The target is a DUF309 domain-containing protein from Roseobacteraceae: MIDPDSGGRLPPHVYIPGQTPRHPENWFDAIKDSVTPDTKVEDLHQTDAFKTGLLYLKGGYFWECHEVLEAVWMQTPPASVEREMVQSLIQLANARLKILMGRPDAARRLCVMVDEHLQRCMPPQPILGLATEEVRGWLNAVRRELGQAI

The starting design is a 94-residue minibinder: GRRLWLKKYLEFLKEMKREIEGHDLEQLETAFYELGFFAYSLADELERAGRADIVEILRGDFSEFTERYPTVDEVRNALREIIEAMIEVIEASL

Predicted complex (target, then binder):
């Protein structure tokens, strides 16, 4: 269950572009500000932005997951496995959002992008506290829903 | 705050503008979907600037985009124009 004291407040509704209202533009700022220019890559998984992003992904808040994980992504080093892992999480959330938007072809393309990011998440494991195989399991569940080969 | 994140989006868009000049079609597809999510994050700024059309363009599938812009160069040019417009909107919002 989502822990309200982890800095991961649930937004008042799930945002689905074209179907539900946008959140106020600054609603996520405090969560995103948990990542600063001084945040070391090895500490990113401890930020409210990362923890909240995973809670949102698990809870069905897919646009919101992407929004807060962007803060984490921007602090990852270029060409790093951490960047690949965060990009895989962001694009997995994006794929699930496209499903809710009734855009299964876009979701299928995004799942391919997730797979490519995960392929670049080579050992050693874990990356940001996540096993690549665990995230691949999440990807495979989405691909099964979309009728893609696993 | 919001101003900090607008400055970060601005820097990312400027980098993307440079990068797409060397992109193949698959890389442009990636850029298209990433721009779509940035456009949702900037939807209030885009709407206030009269550019809600950018959000609607990027809400669709890449296949719809390439039907309108059938060559790699046309896709790149269209994305460049979208990125430039988003940059202008952010700069006007700062």
């Amino acid at each position: 269950m989502i822990d309200p004291d982890s800095g991961g407040r649930l937004p008042p509704h799930v945002y689905i572009p074209g179907q539900t209202p946008r959140h106020p533009e600054n609603w996520f700022d405090a969560i995103k500000d948990s990542v600063t220019p001084d945040t070391k890559v090895e500490d990113l998984h401890q930020t409210d932005a990362f923890k909240t992003g995973l809670l949102y992904l698990k809870g069905g808040y897919f646009w919101e997951c992407h929004e807060v994980l962007e803060a984490v992504w921007m602090q990852t080093p270029p060409a790093s496995v951490e960047r690949e892992m965060v990009q895989s999480l962001i694009q997995l959330a994006n794929a699930r959002l496209k499903i809710l938007m009734g855009r299964p072809d876009a979701a299928r393309r995004l799942c391919v992008m997730v797979d490519e990011h995960l392929q670049r998440c080579m050992p050693p494991q874990p990356i940001l506290g996540l096993a690549t195989e665990e995230v691949r399991g999440w990807l495979n569940a989405v691909r099964r829903e979309l009728g893609q080969a696993i | 705050g919001r101003r900090l994140w607008l400055k970060k989006y601005l820097e990312f868009l400027k980098e993307m503008k440079r990068e797409i000049e060397g992109h193949d079609l698959e890389q442009l597809e990636t850029a298209f979907y990433e721009l779509g999510f940035f456009a949702y994050s900037l939807a209030d700024e885009l709407e206030r600037a009269g550019r809600a059309d950018i959000v609607e363009i990027l809400r669709g599938d890449f296949s719809e985009f390439t039907e309108r812009y059938p060559t790699v160069d046309e896709v790149r040019n269209a994305l460049r124009e979208i990125i430039e417009a988003m940059i202008e909107v952010i700069e006007a919002s700062l």

The site is largely helical. The binder's first helix lies against target Trp73 and Met74, while its second runs past target Arg109, the polar group of His66, Glu67 and Glu70, and a loop bearing Arg22 and Glu25. Every structure and binding verdict here comes from computation, not experiment.

Each round swaps binder residues in the parent sequence, the best design so far.

## Round 1: Positions 29, 43 and 48

Is the variant with Glu29 to Asp, Ala43 to Gly and Arg48 to His a gain or a loss for binding?

Result: Seemingly neither; a predicted wash, so the parent sequence stays. Binder Asp29 keeps the salt bridge to target Arg109. His48 gives up a bridge to target Glu25, and Gly43 only grazes target Arg22. A new hydrogen bond from binder Tyr40 to target Lys98 may compensate.

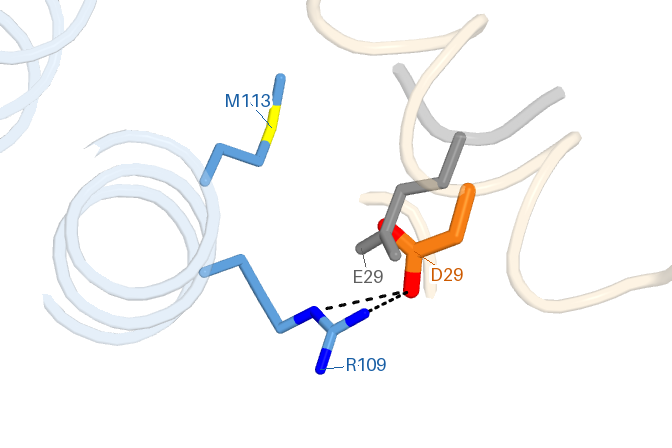
Glu29 to Asp, with the old side chain gray, the new one orange, and target Arg109 and Met113 blue. Here and below, any dashes link polar atoms that lie close in one sampled model; the text goes by what most predictions agree on, which may be fewer bonds.

## Round 2: Positions 2, 29 and 37

Briefly: what do Arg2 to Phe, Glu29 to Tyr and Phe37 to Ile do to binding?

Result: They are predicted to impair it badly. Tyr29 loses the salt bridge to target Arg109, Phe2 hardly reaches the target, and Ile37 keeps target His66 but trades Asn94 and Leu97 for Glu70 and Trp73. No single swap can take the blame.

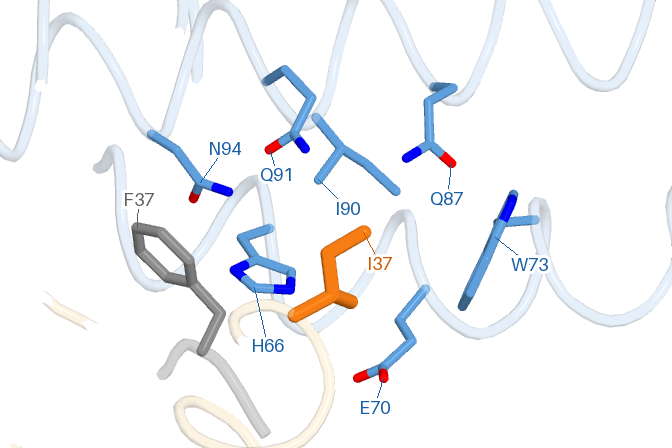
Phe37 to Ile among target His66, Glu70, Trp73 and Asn94.

## Round 3: Positions 5, 12 and 44

Would you expect Trp5 to Arg, Phe12 to Val and Asp44 to Gly to help this binder engage the target?

Result: Yes, they are predicted to help, and all three enter the parent sequence. Where Trp5 only packed, Arg5 forms salt bridges with target Asp29 and Asp33. Val12 still meets target Trp73. Gly44 sacrifices a bridge to target Arg22 but removes a negative charge beside target Glu25. Better charge matching is a plausible cause, though the credit belongs to the group.

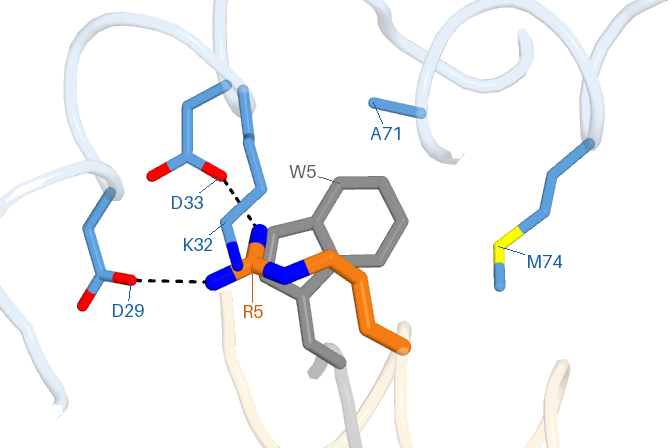
Trp5 to Arg near target Asp29, Lys32, Asp33 and Met74.

## Round 4: Position 37

Is Phe37 to Ser a gain or a loss for binding?

Result: A predicted gain, and it carries forward. The ring lay against target His66, Asn94, Lys98 and Leu110. Serine hydrogen-bonds to target Glu70 and Asn94, with a backbone hydrogen bond to His66. A small hydroxyl group apparently suits this partly polar spot, and may let neighbours settle closer: binder Phe38 now meets target Trp73.

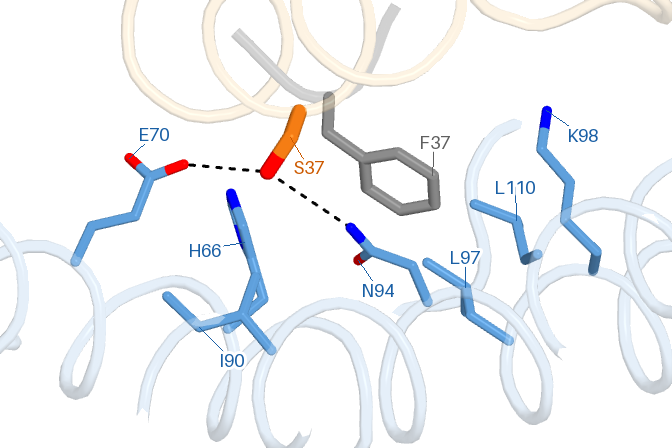
Phe37 to Ser among target His66, Glu70, Asn94 and Leu110.

## Round 5: Position 2

Briefly: Arg2 to Glu and binding?

Result: Impairs it severely, by prediction. Arg2's own contacts do not explain this, since it merely sits near the like-charged target Lys32. Glu2 finds no stable partner, however, and binder Arg5 loses its bridges to target Asp29 and Asp33. An added acid may unsettle the helix beside that acidic patch.

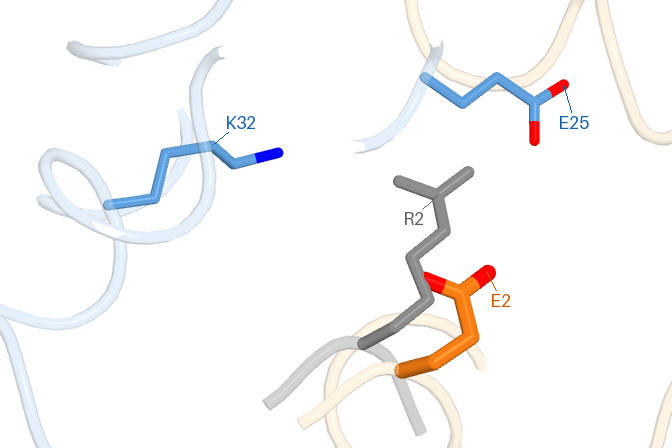
Arg2 to Glu with target Glu25 and Lys32.

## Round 6: Position 38

Would you expect Phe38 to Val to help the binder engage?

Result: No, it is expected to hinder engagement. Phenylalanine rests against target Trp73, while valine, probably too short, makes no lasting contact. Binder Ser37, Tyr40 and Ser41 also lose contacts with target His66, suggesting that the ring helps seat this stretch of helix.

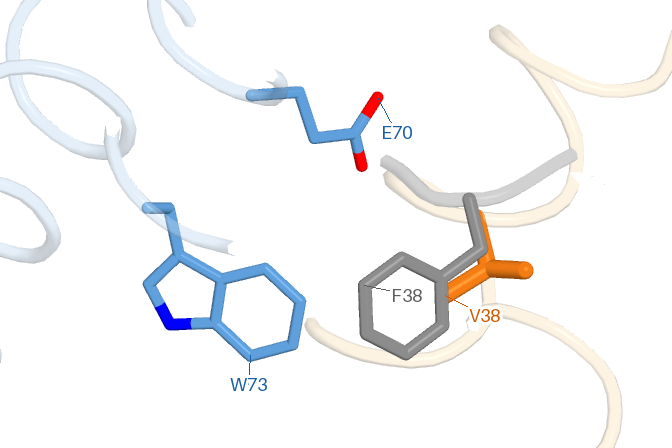
Phe38 to Val beside target Glu70 and Trp73.

## Round 7: Positions 5, 34 and 38

Do Arg5 to Phe, Glu34 to Met and Phe38 to Pro add up to a gain or a loss?

Result: A large predicted loss. The binder shifts on the target. Phe5 cannot form the salt bridges to target Asp29 and Asp33, and Pro38 touches target Glu70 in place of Trp73. Met34 does add packing against target Trp73, Gln87 and Ile90. Proline may also distort the helix, but these effects cannot be separated.

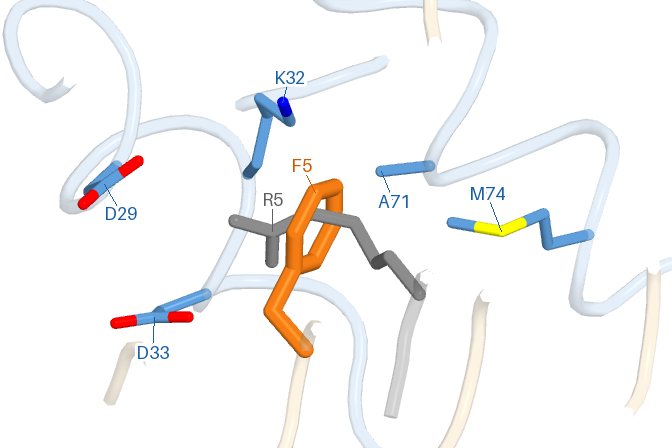
Arg5 to Phe near target Asp29, Lys32, Asp33 and Met74.

## Round 8: Position 40

In short, what does Tyr40 to Glu do to binding?

Result: Improves it in the model, so Glu40 joins the parent sequence. Tyrosine spread across target Pro17, Trp63, His66 and Leu97. Glutamate concentrates on Trp63, packing against it and adding a hydrogen bond. A well-placed acceptor seems to be worth more here than broad aromatic contact.

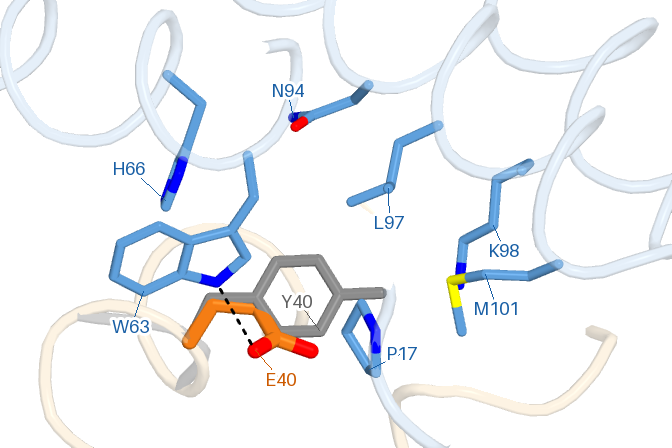
Tyr40 to Glu among target Pro17, Trp63, His66 and Leu97.

## Round 9: Position 34

Would you expect Glu34 to Asn to help?

Result: No, predicted engagement seems unaffected, and Glu34 stays. Glutamate only brushes target Gln91 and Met113, whereas asparagine hydrogen-bonds to Gln91. That bond may do little more than replace one with water.

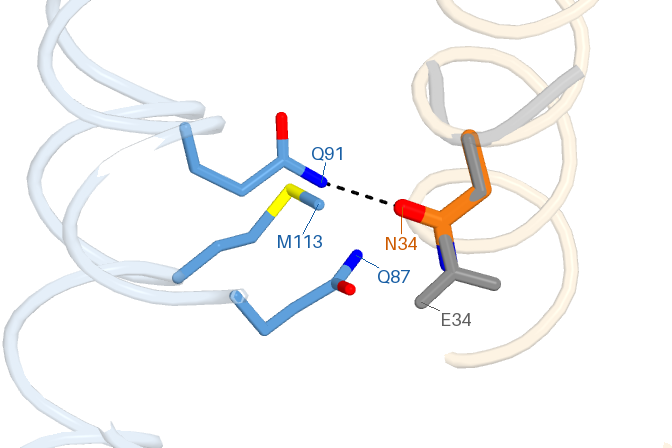
Glu34 to Asn near target Gln87, Gln91 and Met113.

## Round 10: Position 30

Is Thr30 to Gln a gain or a loss, in your view?

Result: Neither; the prediction is a wash, and Thr30 stays. Both side chains touch target Met113, while the hydrogen bond moves from target Arg109 to Glu116. Binder Glu26 and Tyr33 also lose contacts with Arg109, yet the trade appears even.

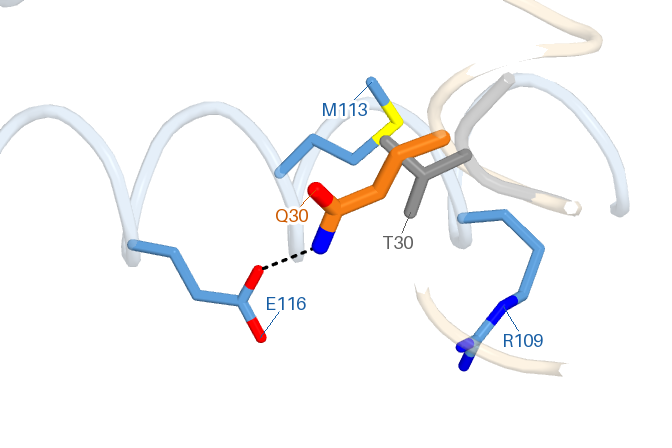
Thr30 to Gln with target Arg109, Met113 and Glu116.

## Round 11: Position 29

Briefly: Glu29 to Tyr and binding?

Result: Impairs it, as modelled. Tyrosine still lies against target Arg109 but cannot form the salt bridge. Charge probably matters here, which fits aspartate being tolerated within the round 1 group.

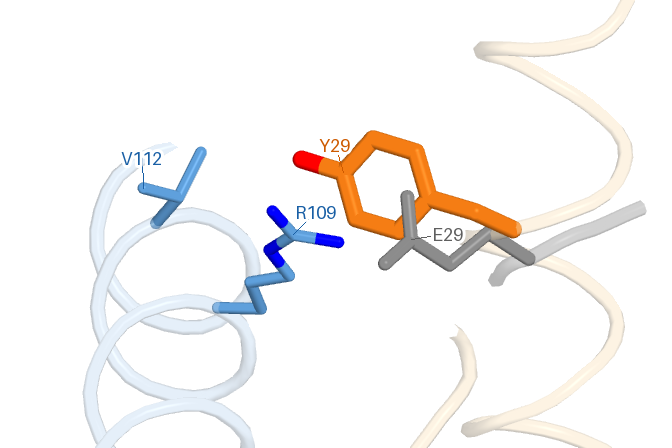
Glu29 to Tyr beside target Arg109 and Val112.

## Round 12: Position 33

Would you expect Tyr33 to Phe to help the binder engage?

Result: No, computed engagement is about the same, so Tyr33 remains. Either ring covers target Ala106, Arg109, Leu110 and Met113, suggesting that the hydroxyl is dispensable. Binder Glu26 and Thr30 lose hydrogen bonds to Arg109 at no evident cost.

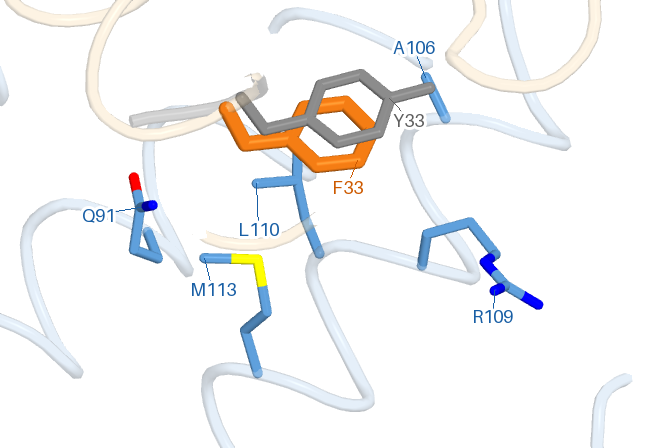
Tyr33 to Phe against target Ala106, Arg109, Leu110 and Met113.

## Round 13: Position 41

Would you call Ser41 to Lys a gain or a loss?

Result: A loss in predicted binding. Serine hydrogen-bonds to target His66, Glu67 and Glu70. Lysine replaces that network with a salt bridge to Glu67, a hydrogen bond to the backbone of target Trp63, and some packing. A compact hydroxyl apparently fits better than a long, flexible chain, even one with a complementary charge.

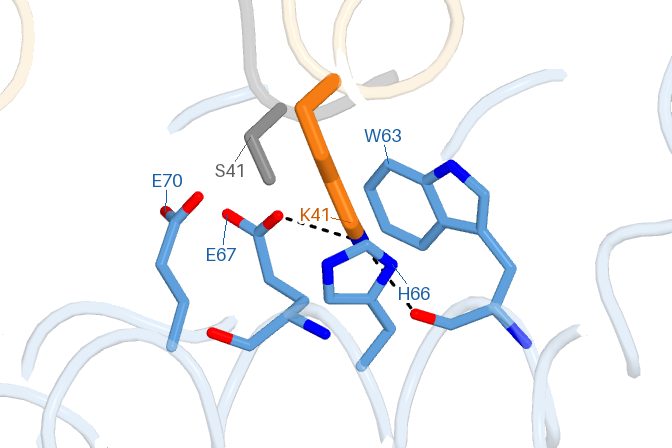
Ser41 to Lys among target Trp63, His66, Glu67 and Glu70.

## Round 14: Position 29

Glu29 to Arg and binding?

Result: It is predicted to weaken. Contact with target Arg109 persists, but the salt bridge gives way to neighbouring positive charges. Together with the tyrosine result, this points to a preference for an acid.

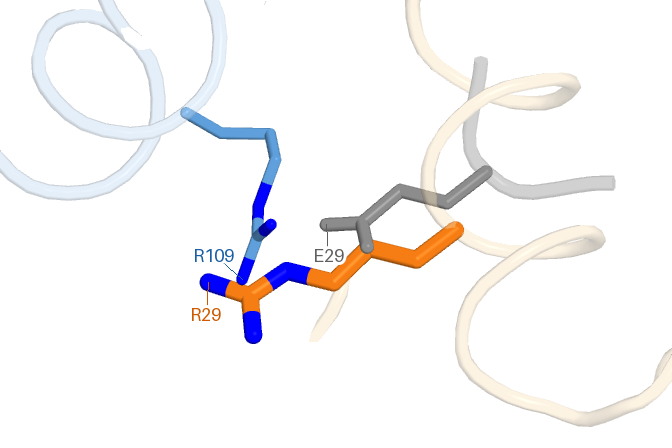
Glu29 to Arg beside target Arg109.

## Round 15: Positions 34, 40 and 44

Would you expect Glu34 to Gln, Glu40 to Arg and Gly44 to Ser to help?

Result: No, they are predicted to hinder engagement greatly. The variant cannot be placed reliably on the target, so there are no new contacts to interpret. Reversing the charge of Glu40, which bonds to target Trp63, is a reasonable suspect because the other two positions make only glancing contact, but that swap is not tested alone.

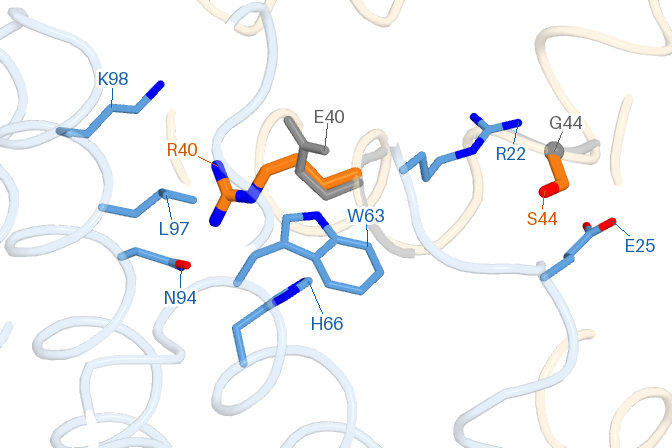
Glu40 to Arg and Gly44 to Ser, laid onto the parent's pose, with target Arg22, Glu25, Trp63 and Lys98.

## Round 16: Position 1

Is Gly1 to Ser a gain or a loss for binding?

Result: Seemingly neither in the prediction, and Gly1 stays. A faint contact with target Asp33 becomes a backbone hydrogen bond, perhaps too near the mobile chain end to matter.

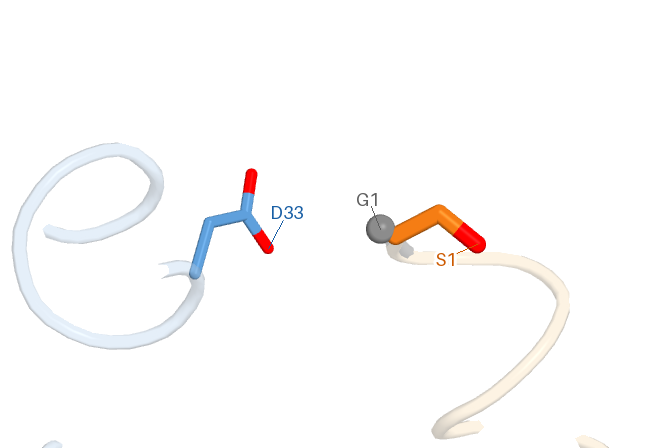
Gly1 to Ser beside target Asp33.

## What the target wants

The best design is the parent sequence from round 8: GRRLRLKKYLEVLKEMKREIEGHDLEQLETAFYELGSFAESLAGELERAGRADIVEILRGDFSEFTERYPTVDEVRNALREIIEAMIEVIEASL

It carries Trp5 to Arg, Phe12 to Val, Phe37 to Ser, Tyr40 to Glu and Asp44 to Gly. Its predicted binding is far better than the start's, and its interface is modelled with confidence.

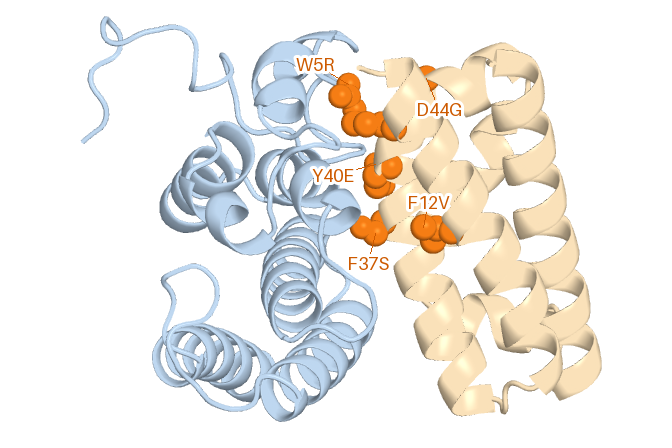
The final complex, with the target pale blue, the binder pale orange and the side chains that differ from the start as orange spheres.

In the middle of the binder's second helix, the predictions favor hydrogen bonding: serines at 37 and 41 for the area around target His66 and Glu70, and glutamate at 40 for target Trp63. They also favor keeping phenylalanine at 38 against target Trp73 and an acid at 29 facing target Arg109. Either tyrosine or phenylalanine serves at 33.

On the first helix, they favor arginine at 2 and 5, with Arg5 pairing with target Asp29 and Asp33, although position 5 is only ever changed alongside others. The polar swaps tried singly at 1, 30 and 34 make little difference.

The predictions argue against an acid at 2, tyrosine or arginine at 29, bulky rings at 37 and 40, valine at 38 and lysine at 41. Proline at 38 and arginine at 40 also look risky, on the weaker evidence of combined swaps.